Substitutions in a minibinder against SigI

The target is the RNA polymerase sigma factor SigI from Eubacterium.

Target sequence: MEDIRQKIEKAKRDEDCFAELVREYEKHILYAAYRTVGHYVSKSDDEWSVAMMAFYEAVRSYDAEKGSFVKFSEMVIRRRVIDQLQHHGKYRPEVTADIEEEFSNEPAPEPSGTDNPVRDEIEAFSGLLEEYGLIFRDLAKSSPKSRKTKHSCALAVQALLEHPELARQMRSRRTLPMKQIEEISGVPRKILDRHRKYIIAAAEILLGDYPHLQEYVRYIRR

Starting minibinder: SVKEELEEVKELLEKYKKDPEAGFLELYKKYIEFNIDKWSEERARIEVEALRKYLEEHIEYAKK

All structures and binding changes here are computed predictions, not measurements.

The binder's Pro20 has no steady contact, its Glu26 rests on target Tyr216, and its Tyr54 on target Ala140 and Lys141. What's the verdict on Pro20 to Gln, Glu26 to His and Tyr54 to Phe? Neutral: predicted binding is about the same, so the starting design remains the baseline. His26 keeps the old contact and Phe54 adds target Arg137, suggesting the tyrosine hydroxyl is dispensable.

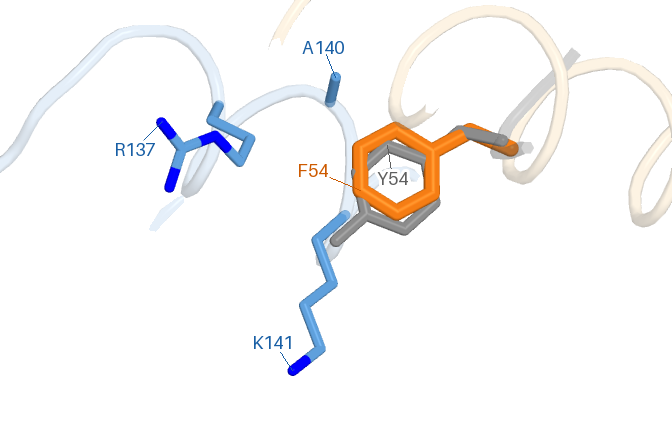
Tyr54 to Phe, old side chain gray and new orange, with target Arg137, Ala140 and Lys141 in blue. The close-ups each come from a single predicted structure, whose polar contacts are dashed; the text goes by what most predictions agree on, which may be fewer bonds.

Binder Asp19 forms a salt bridge with target Lys150, and binder Leu27 touches target Tyr216. Is Asp19 to Ser with Leu27 to Phe an improvement? No, it's a predicted step backward. The bridge goes, Phe27 reaches target Leu213, and the binder shifts, losing its Phe34 backbone hydrogen bond to target Arg119. The lost charge or the bulkier ring could be responsible.

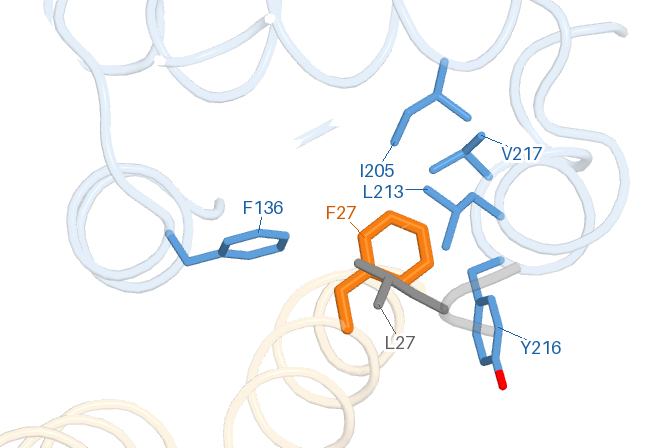
Leu27 to Phe, with target Phe136, Leu213 and Tyr216.

Binder Glu21 lies against target Lys150 and Tyr219 and hydrogen-bonds to Tyr198. The binder's Ala50 touches target Arg137, and its Tyr61 target Lys145 and Ser146. Do Glu21 to Val, Ala50 to Asp and Tyr61 to Leu weaken or strengthen binding? They weaken it greatly in the model. Val21 keeps only target Lys150, and Leu61 only Lys145. Asp50 gains a salt bridge to target Arg137, which may not repay the cost of partly burying a charge.

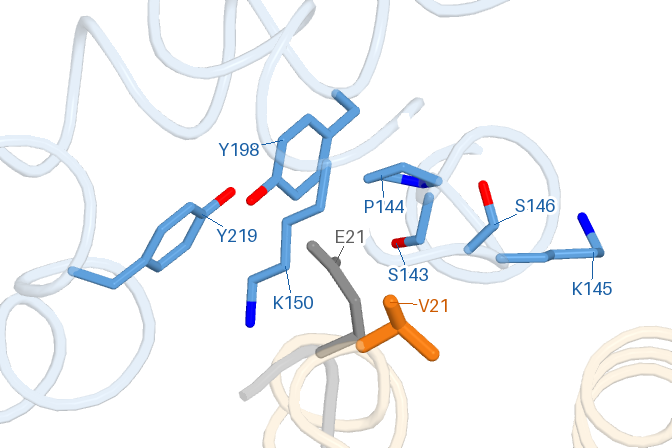
Glu21 to Val, with target Lys150, Tyr198 and Tyr219.

Further along the binder's second helix from Leu27, Tyr31 meets target Ile122 and Phe136, and Phe34 covers target Val118, Arg119 and Ile122. How would Leu27 to Val, Tyr31 to Ile and Phe34 to Leu change engagement? Predicted engagement weakens sharply. Val27 gains contacts and Ile31 keeps its partners, but Leu34 touches only target Arg119, without the backbone hydrogen bond. Losing the broad ring at 34 is a plausible cause.

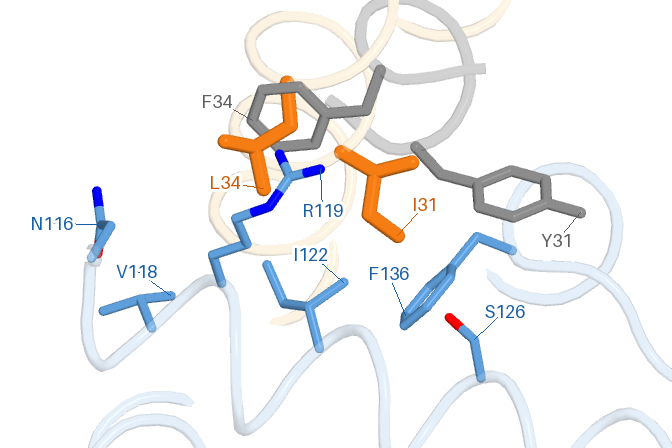
Phe34 to Leu and Tyr31 to Ile, with target Val118, Arg119, Ile122 and Phe136.

The binder's Gly23 grazes target Tyr216, and its His58 leans on target Lys145. What's the verdict on Gly23 to Met and His58 to Lys, plus Glu21 to Tyr beside target Lys150? Unfavorable, with weaker predicted binding. Met23 reaches target Tyr198, Tyr216, Val217 and Tyr219, and Lys58 hydrogen-bonds to the backbone of target Pro144. Tyr21, however, loses the bond to target Tyr198. Its bulk, or the new positive charge near target lysines, may outweigh the gains.

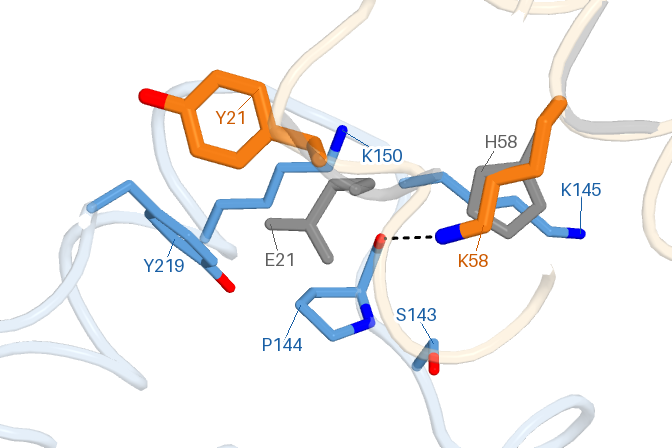
Glu21 to Tyr and His58 to Lys, old binder overlaid on the new pose, with target Pro144, Lys145 and Lys150.

Binder Pro20 makes no lasting contact, while Leu27 and Tyr31 face target Tyr216, Ile122 and Phe136. Do Pro20 to Leu, Leu27 to Val and Tyr31 to Leu improve on the baseline? No, the mutant is predicted to be on par. Leu20 makes a backbone hydrogen bond to target Lys150, Val27 gains hydrophobic neighbors, and Leu31 keeps the tyrosine's partners. Tolerance here adds to the suspicion that losing Phe34 hurt the earlier Val27 mutant.

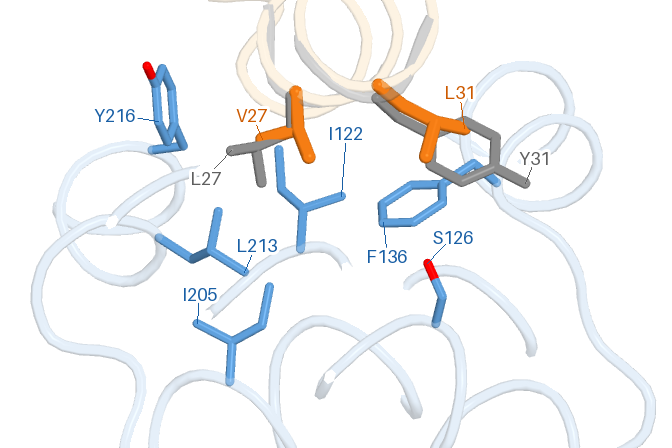
Leu27 to Val and Tyr31 to Leu, with target Ile122, Phe136, Leu213 and Tyr216.

Binder Glu21 bonds to target Tyr198, and binder Tyr61 lies on target Lys145 and Ser146. Do Glu21 to Ile and Tyr61 to Glu weaken or strengthen binding? Neither; predicted binding is steady. Ile21 retains only target Lys150, while Glu61 preserves the tyrosine's contacts. Val21 lost the same contacts, so that mutant's large drop more likely involves Asp50 or Leu61.

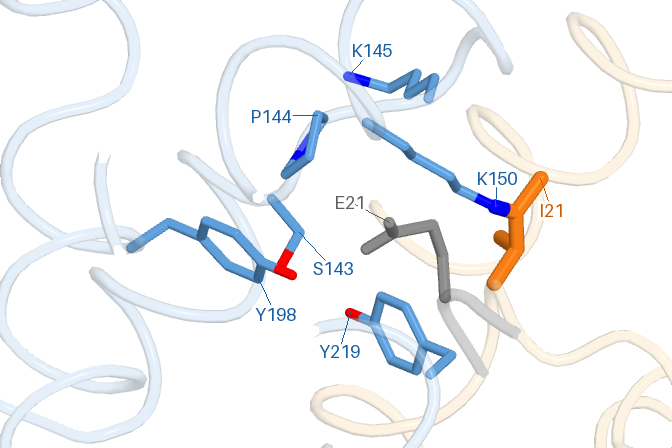
Glu21 to Ile, with target Lys150, Tyr198 and Tyr219.

Binder Phe24 sits in a pocket of target Leu139, Tyr198, Ala201, Ala202, Ile205 and Val217, and binder Ile46 touches target Arg137. How would Phe24 to Trp and Ile46 to Asn, with Glu21 to Tyr in the loop, change engagement? They weaken it in the prediction. Trp24 keeps the pocket contacts and hydrogen-bonds to target Tyr198, but Tyr21 loses its own bond there, and Asn46 only skims target Arg137. Crowding or lost packing could explain the decline.

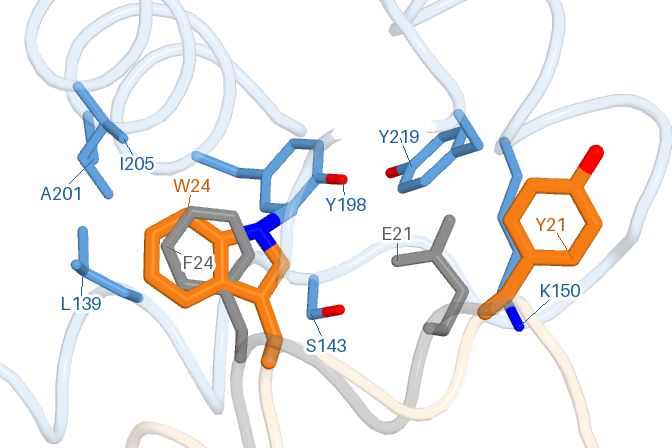
Phe24 to Trp and Glu21 to Tyr, with target Leu139, Lys150, Tyr198 and Ile205.

Binder Phe24 occupies that pocket, with Leu27 on target Tyr216 and Tyr61 on target Lys145 and Ser146. What's the verdict on Phe24 to Met, Leu27 to Ile and Tyr61 to Glu? Favorable: predicted binding improves, and this mutant becomes the baseline. Met24 touches just target Leu139 and Tyr198, Ile27 adds target Phe136 and Leu213, and Glu61 keeps the old partners. Binder Leu25 and His58 gain target Ala140 and Ser143, respectively. Flexible methionine and branched isoleucine may let the helix settle better, though no substitution is tested alone.

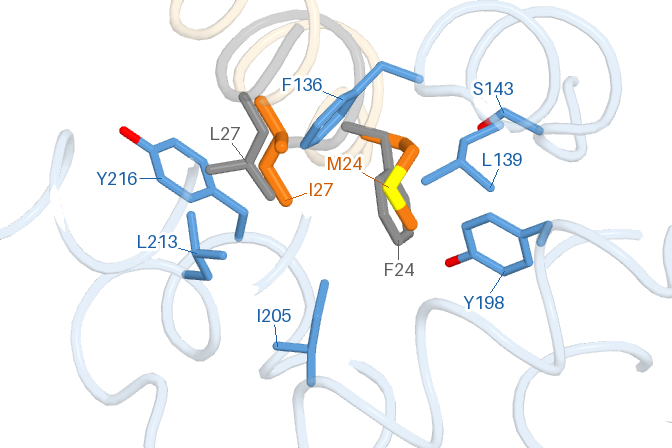
Phe24 to Met and Leu27 to Ile, with target Phe136, Leu139, Tyr198 and Leu213.

Binder Arg43 sits near the likewise positive target Arg137, and binder His58 touches target Ser143 and Lys145. Is Arg43 to Gln with His58 to Gln an improvement? No, it's computed to be level with the new baseline. Gln43 removes the like charge, and Gln58 hydrogen-bonds to target Lys150 and the Pro144 backbone. Water may screen the repulsion and compete for those bonds.

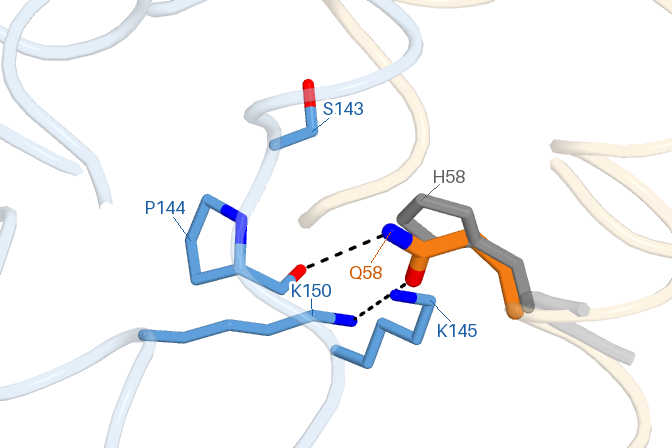
His58 to Gln, with target Ser143, Pro144, Lys145 and Lys150.

Binder Glu26 and Ile27 share target Tyr216, and binder Glu47 forms a salt bridge with target Arg137. Do Glu26 to Leu, Ile27 to Leu and Glu47 to Asp weaken or strengthen binding? Neither, according to the model. Leu26 and Asp47 preserve the old interactions. Leu27 loses target Phe136 and Leu213, while Met24 gains target Ala201, so small effects may cancel.

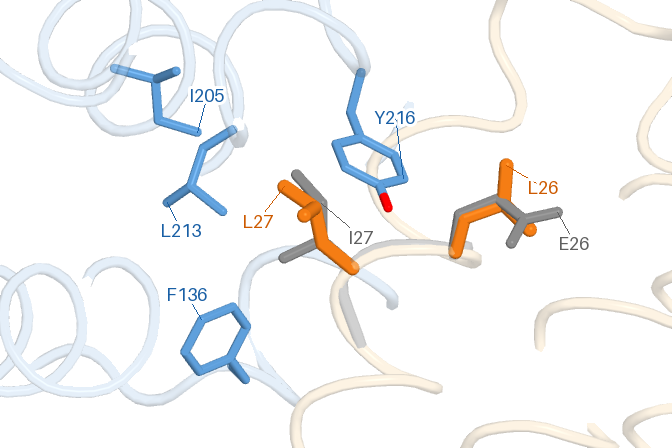
Ile27 to Leu and Glu26 to Leu, old binder overlaid on the new pose, with target Phe136, Leu213 and Tyr216.

Binder Arg43 and Glu47 both face target Arg137. How would Arg43 to His and Glu47 to Trp change engagement? Predicted engagement is far weaker. The binder cannot be placed reliably, so there are no contacts to interpret. Replacing a salt-bridging acid with a bulky ring is one possible cause.

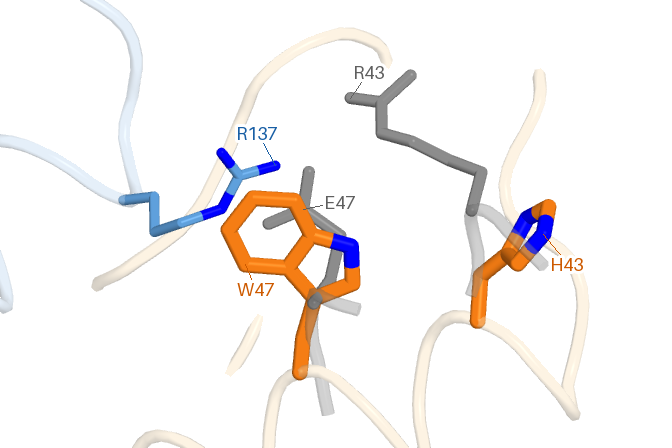
Glu47 to Trp and Arg43 to His, overlaid on the baseline pose, with target Arg137.

Binder Pro20 still lacks a steady partner, and binder Glu26 rests on target Tyr216. What's the verdict on Pro20 to Ile and Glu26 to Trp? Favorable, with stronger predicted binding, and both join the baseline. Ile20 just brushes target Lys150, Trp26 lies against target Tyr216, and Met24 gains target Ala201 and Ile205. Aromatic contact and a better-filled pocket may outweigh losing binder Asp19's salt bridge and binder Lys30's contact with target Tyr216.

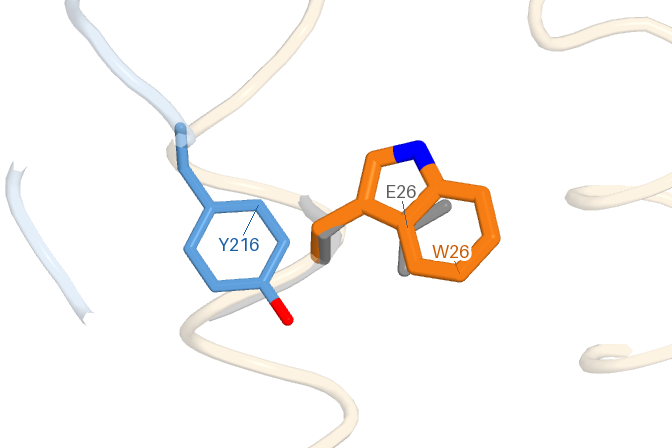
Glu26 to Trp, with target Tyr216.

Binder Glu21 now has a backbone hydrogen bond to target Lys150, its neighbor Ala22 has no stable contact, and His58 touches target Ser143 and Lys145. Do Glu21 to Tyr, Ala22 to Asp and His58 to Asp improve on the baseline? No, predicted binding falls. Asp22 hydrogen-bonds to target Ser143, but Tyr21 loses the backbone bond and binder Leu25 leaves target Ala140. Asp58 pairs with target Lys145 as binder Glu57 lets go, so the new salt bridge seems merely to replace an old one.

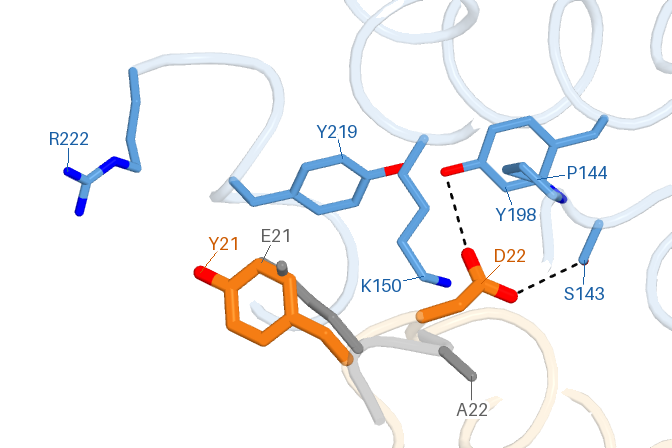
Glu21 to Tyr and Ala22 to Asp, with target Ser143, Lys150 and Tyr219.

Binder Gly23 hardly reaches target Tyr216, while Met24 fills the pocket by target Leu139. Do Gly23 to Trp and Met24 to Tyr weaken or strengthen binding? They weaken predicted binding severely. The binder shifts, with Trp23 taking much of the pocket and Tyr24 moving toward target Ala140 and Ser143. Binder Glu21, Leu25 and His58 lose contacts. Despite gains elsewhere, the large rings probably force a poorer overall fit.

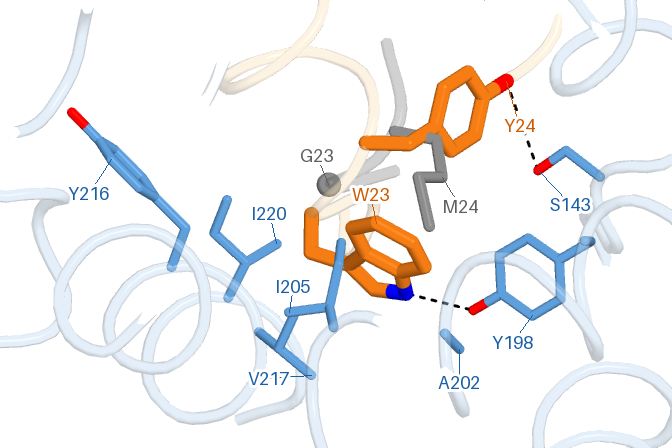
Met24 to Tyr and Gly23 to Trp, with target Ser143, Tyr198, Ile205 and Tyr216.

Binder Glu7, in the first helix, has no regular target partner, whereas Glu21 touches target Lys150 and Tyr219. How would Glu7 to Lys and Glu21 to Gly change engagement? They leave modelled engagement about unchanged. Lys7 finds no partner and Gly21 only grazes target Lys150. Binder Ile20 picks up a backbone hydrogen bond to that lysine, which may compensate.

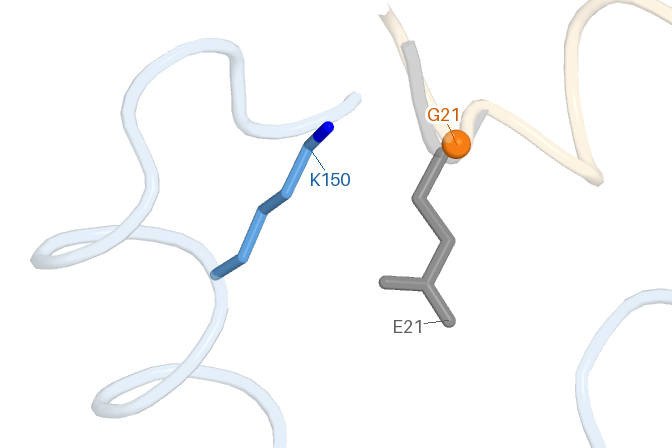
Glu21 to Gly, old binder overlaid on the new pose, with target Lys150.

Binder Tyr28 lies across target Phe136, Arg137 and Ala140, with Glu47 paired to that arginine and His58 on target Ser143 and Lys145. What's the verdict on Tyr28 to Trp, Glu47 to Ala and His58 to Phe? Unfavorable: binding is expected to weaken. The new rings keep the old partners, but Ala47 loses the salt bridge and binder Ala50 leaves target Arg137. This again suggests the acid matters, without isolating it.

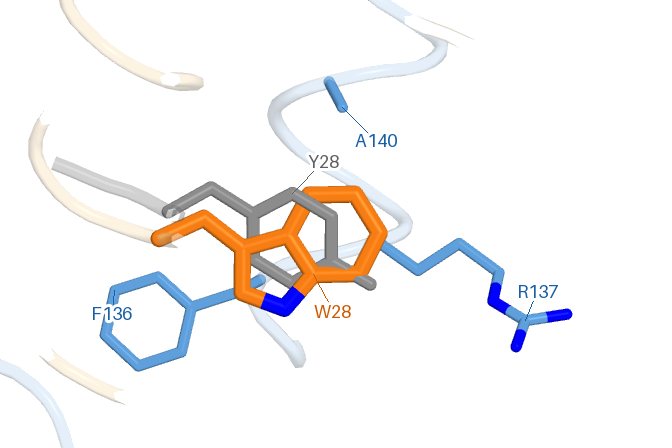
Tyr28 to Trp, with target Phe136, Arg137 and Ala140.

The best design carries Pro20 to Ile, Phe24 to Met, Glu26 to Trp, Leu27 to Ile and Tyr61 to Glu. It is predicted to bind far better than the start, with a confidently modelled interface.

Final sequence: SVKEELEEVKELLEKYKKDIEAGMLWIYKKYIEFNIDKWSEERARIEVEALRKYLEEHIEEAKK

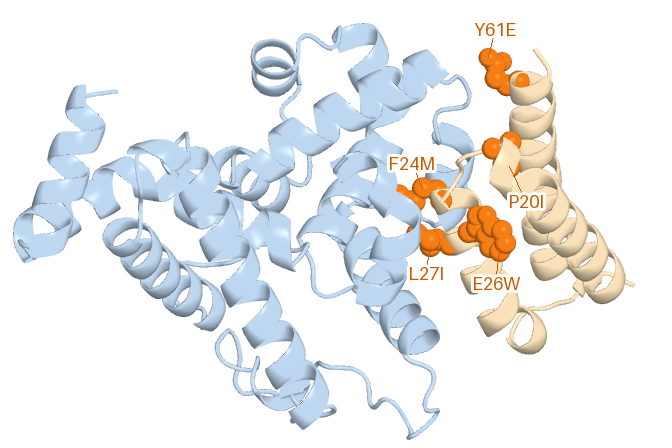
The final complex, target pale blue and binder pale orange, with substituted side chains as orange spheres.

The predictions favor a binder whose second helix lays a hydrophobic face on SigI. Its Met24 fills the pocket around target Leu139, Tyr198 and Ile205, and its Trp26 and Ile27 meet target Tyr216. Its Tyr28, Tyr31 and Phe34 extend that face across target Phe136 and Ile122. Aliphatic side chains suit position 27, leucine is tolerated at 31, and the ring at 34 looks worth keeping.

On the third helix, the predictions favor acids facing the target's positive charges: Glu or Asp at binder position 47 for target Arg137, and binder Glu57 and Glu61 near target Lys145. Loop positions 20 and 21 are more forgiving, although every mutant with Tyr21 fares worse.

Because substitutions come in groups, the warnings are inferences. The predictions favor avoiding bulk at binder position 23, Trp or Tyr at 24, Phe at 27, Asp at 50 and loss of the acid at 47. Extra contacts appear to help only when the rest of the binder stays well seated.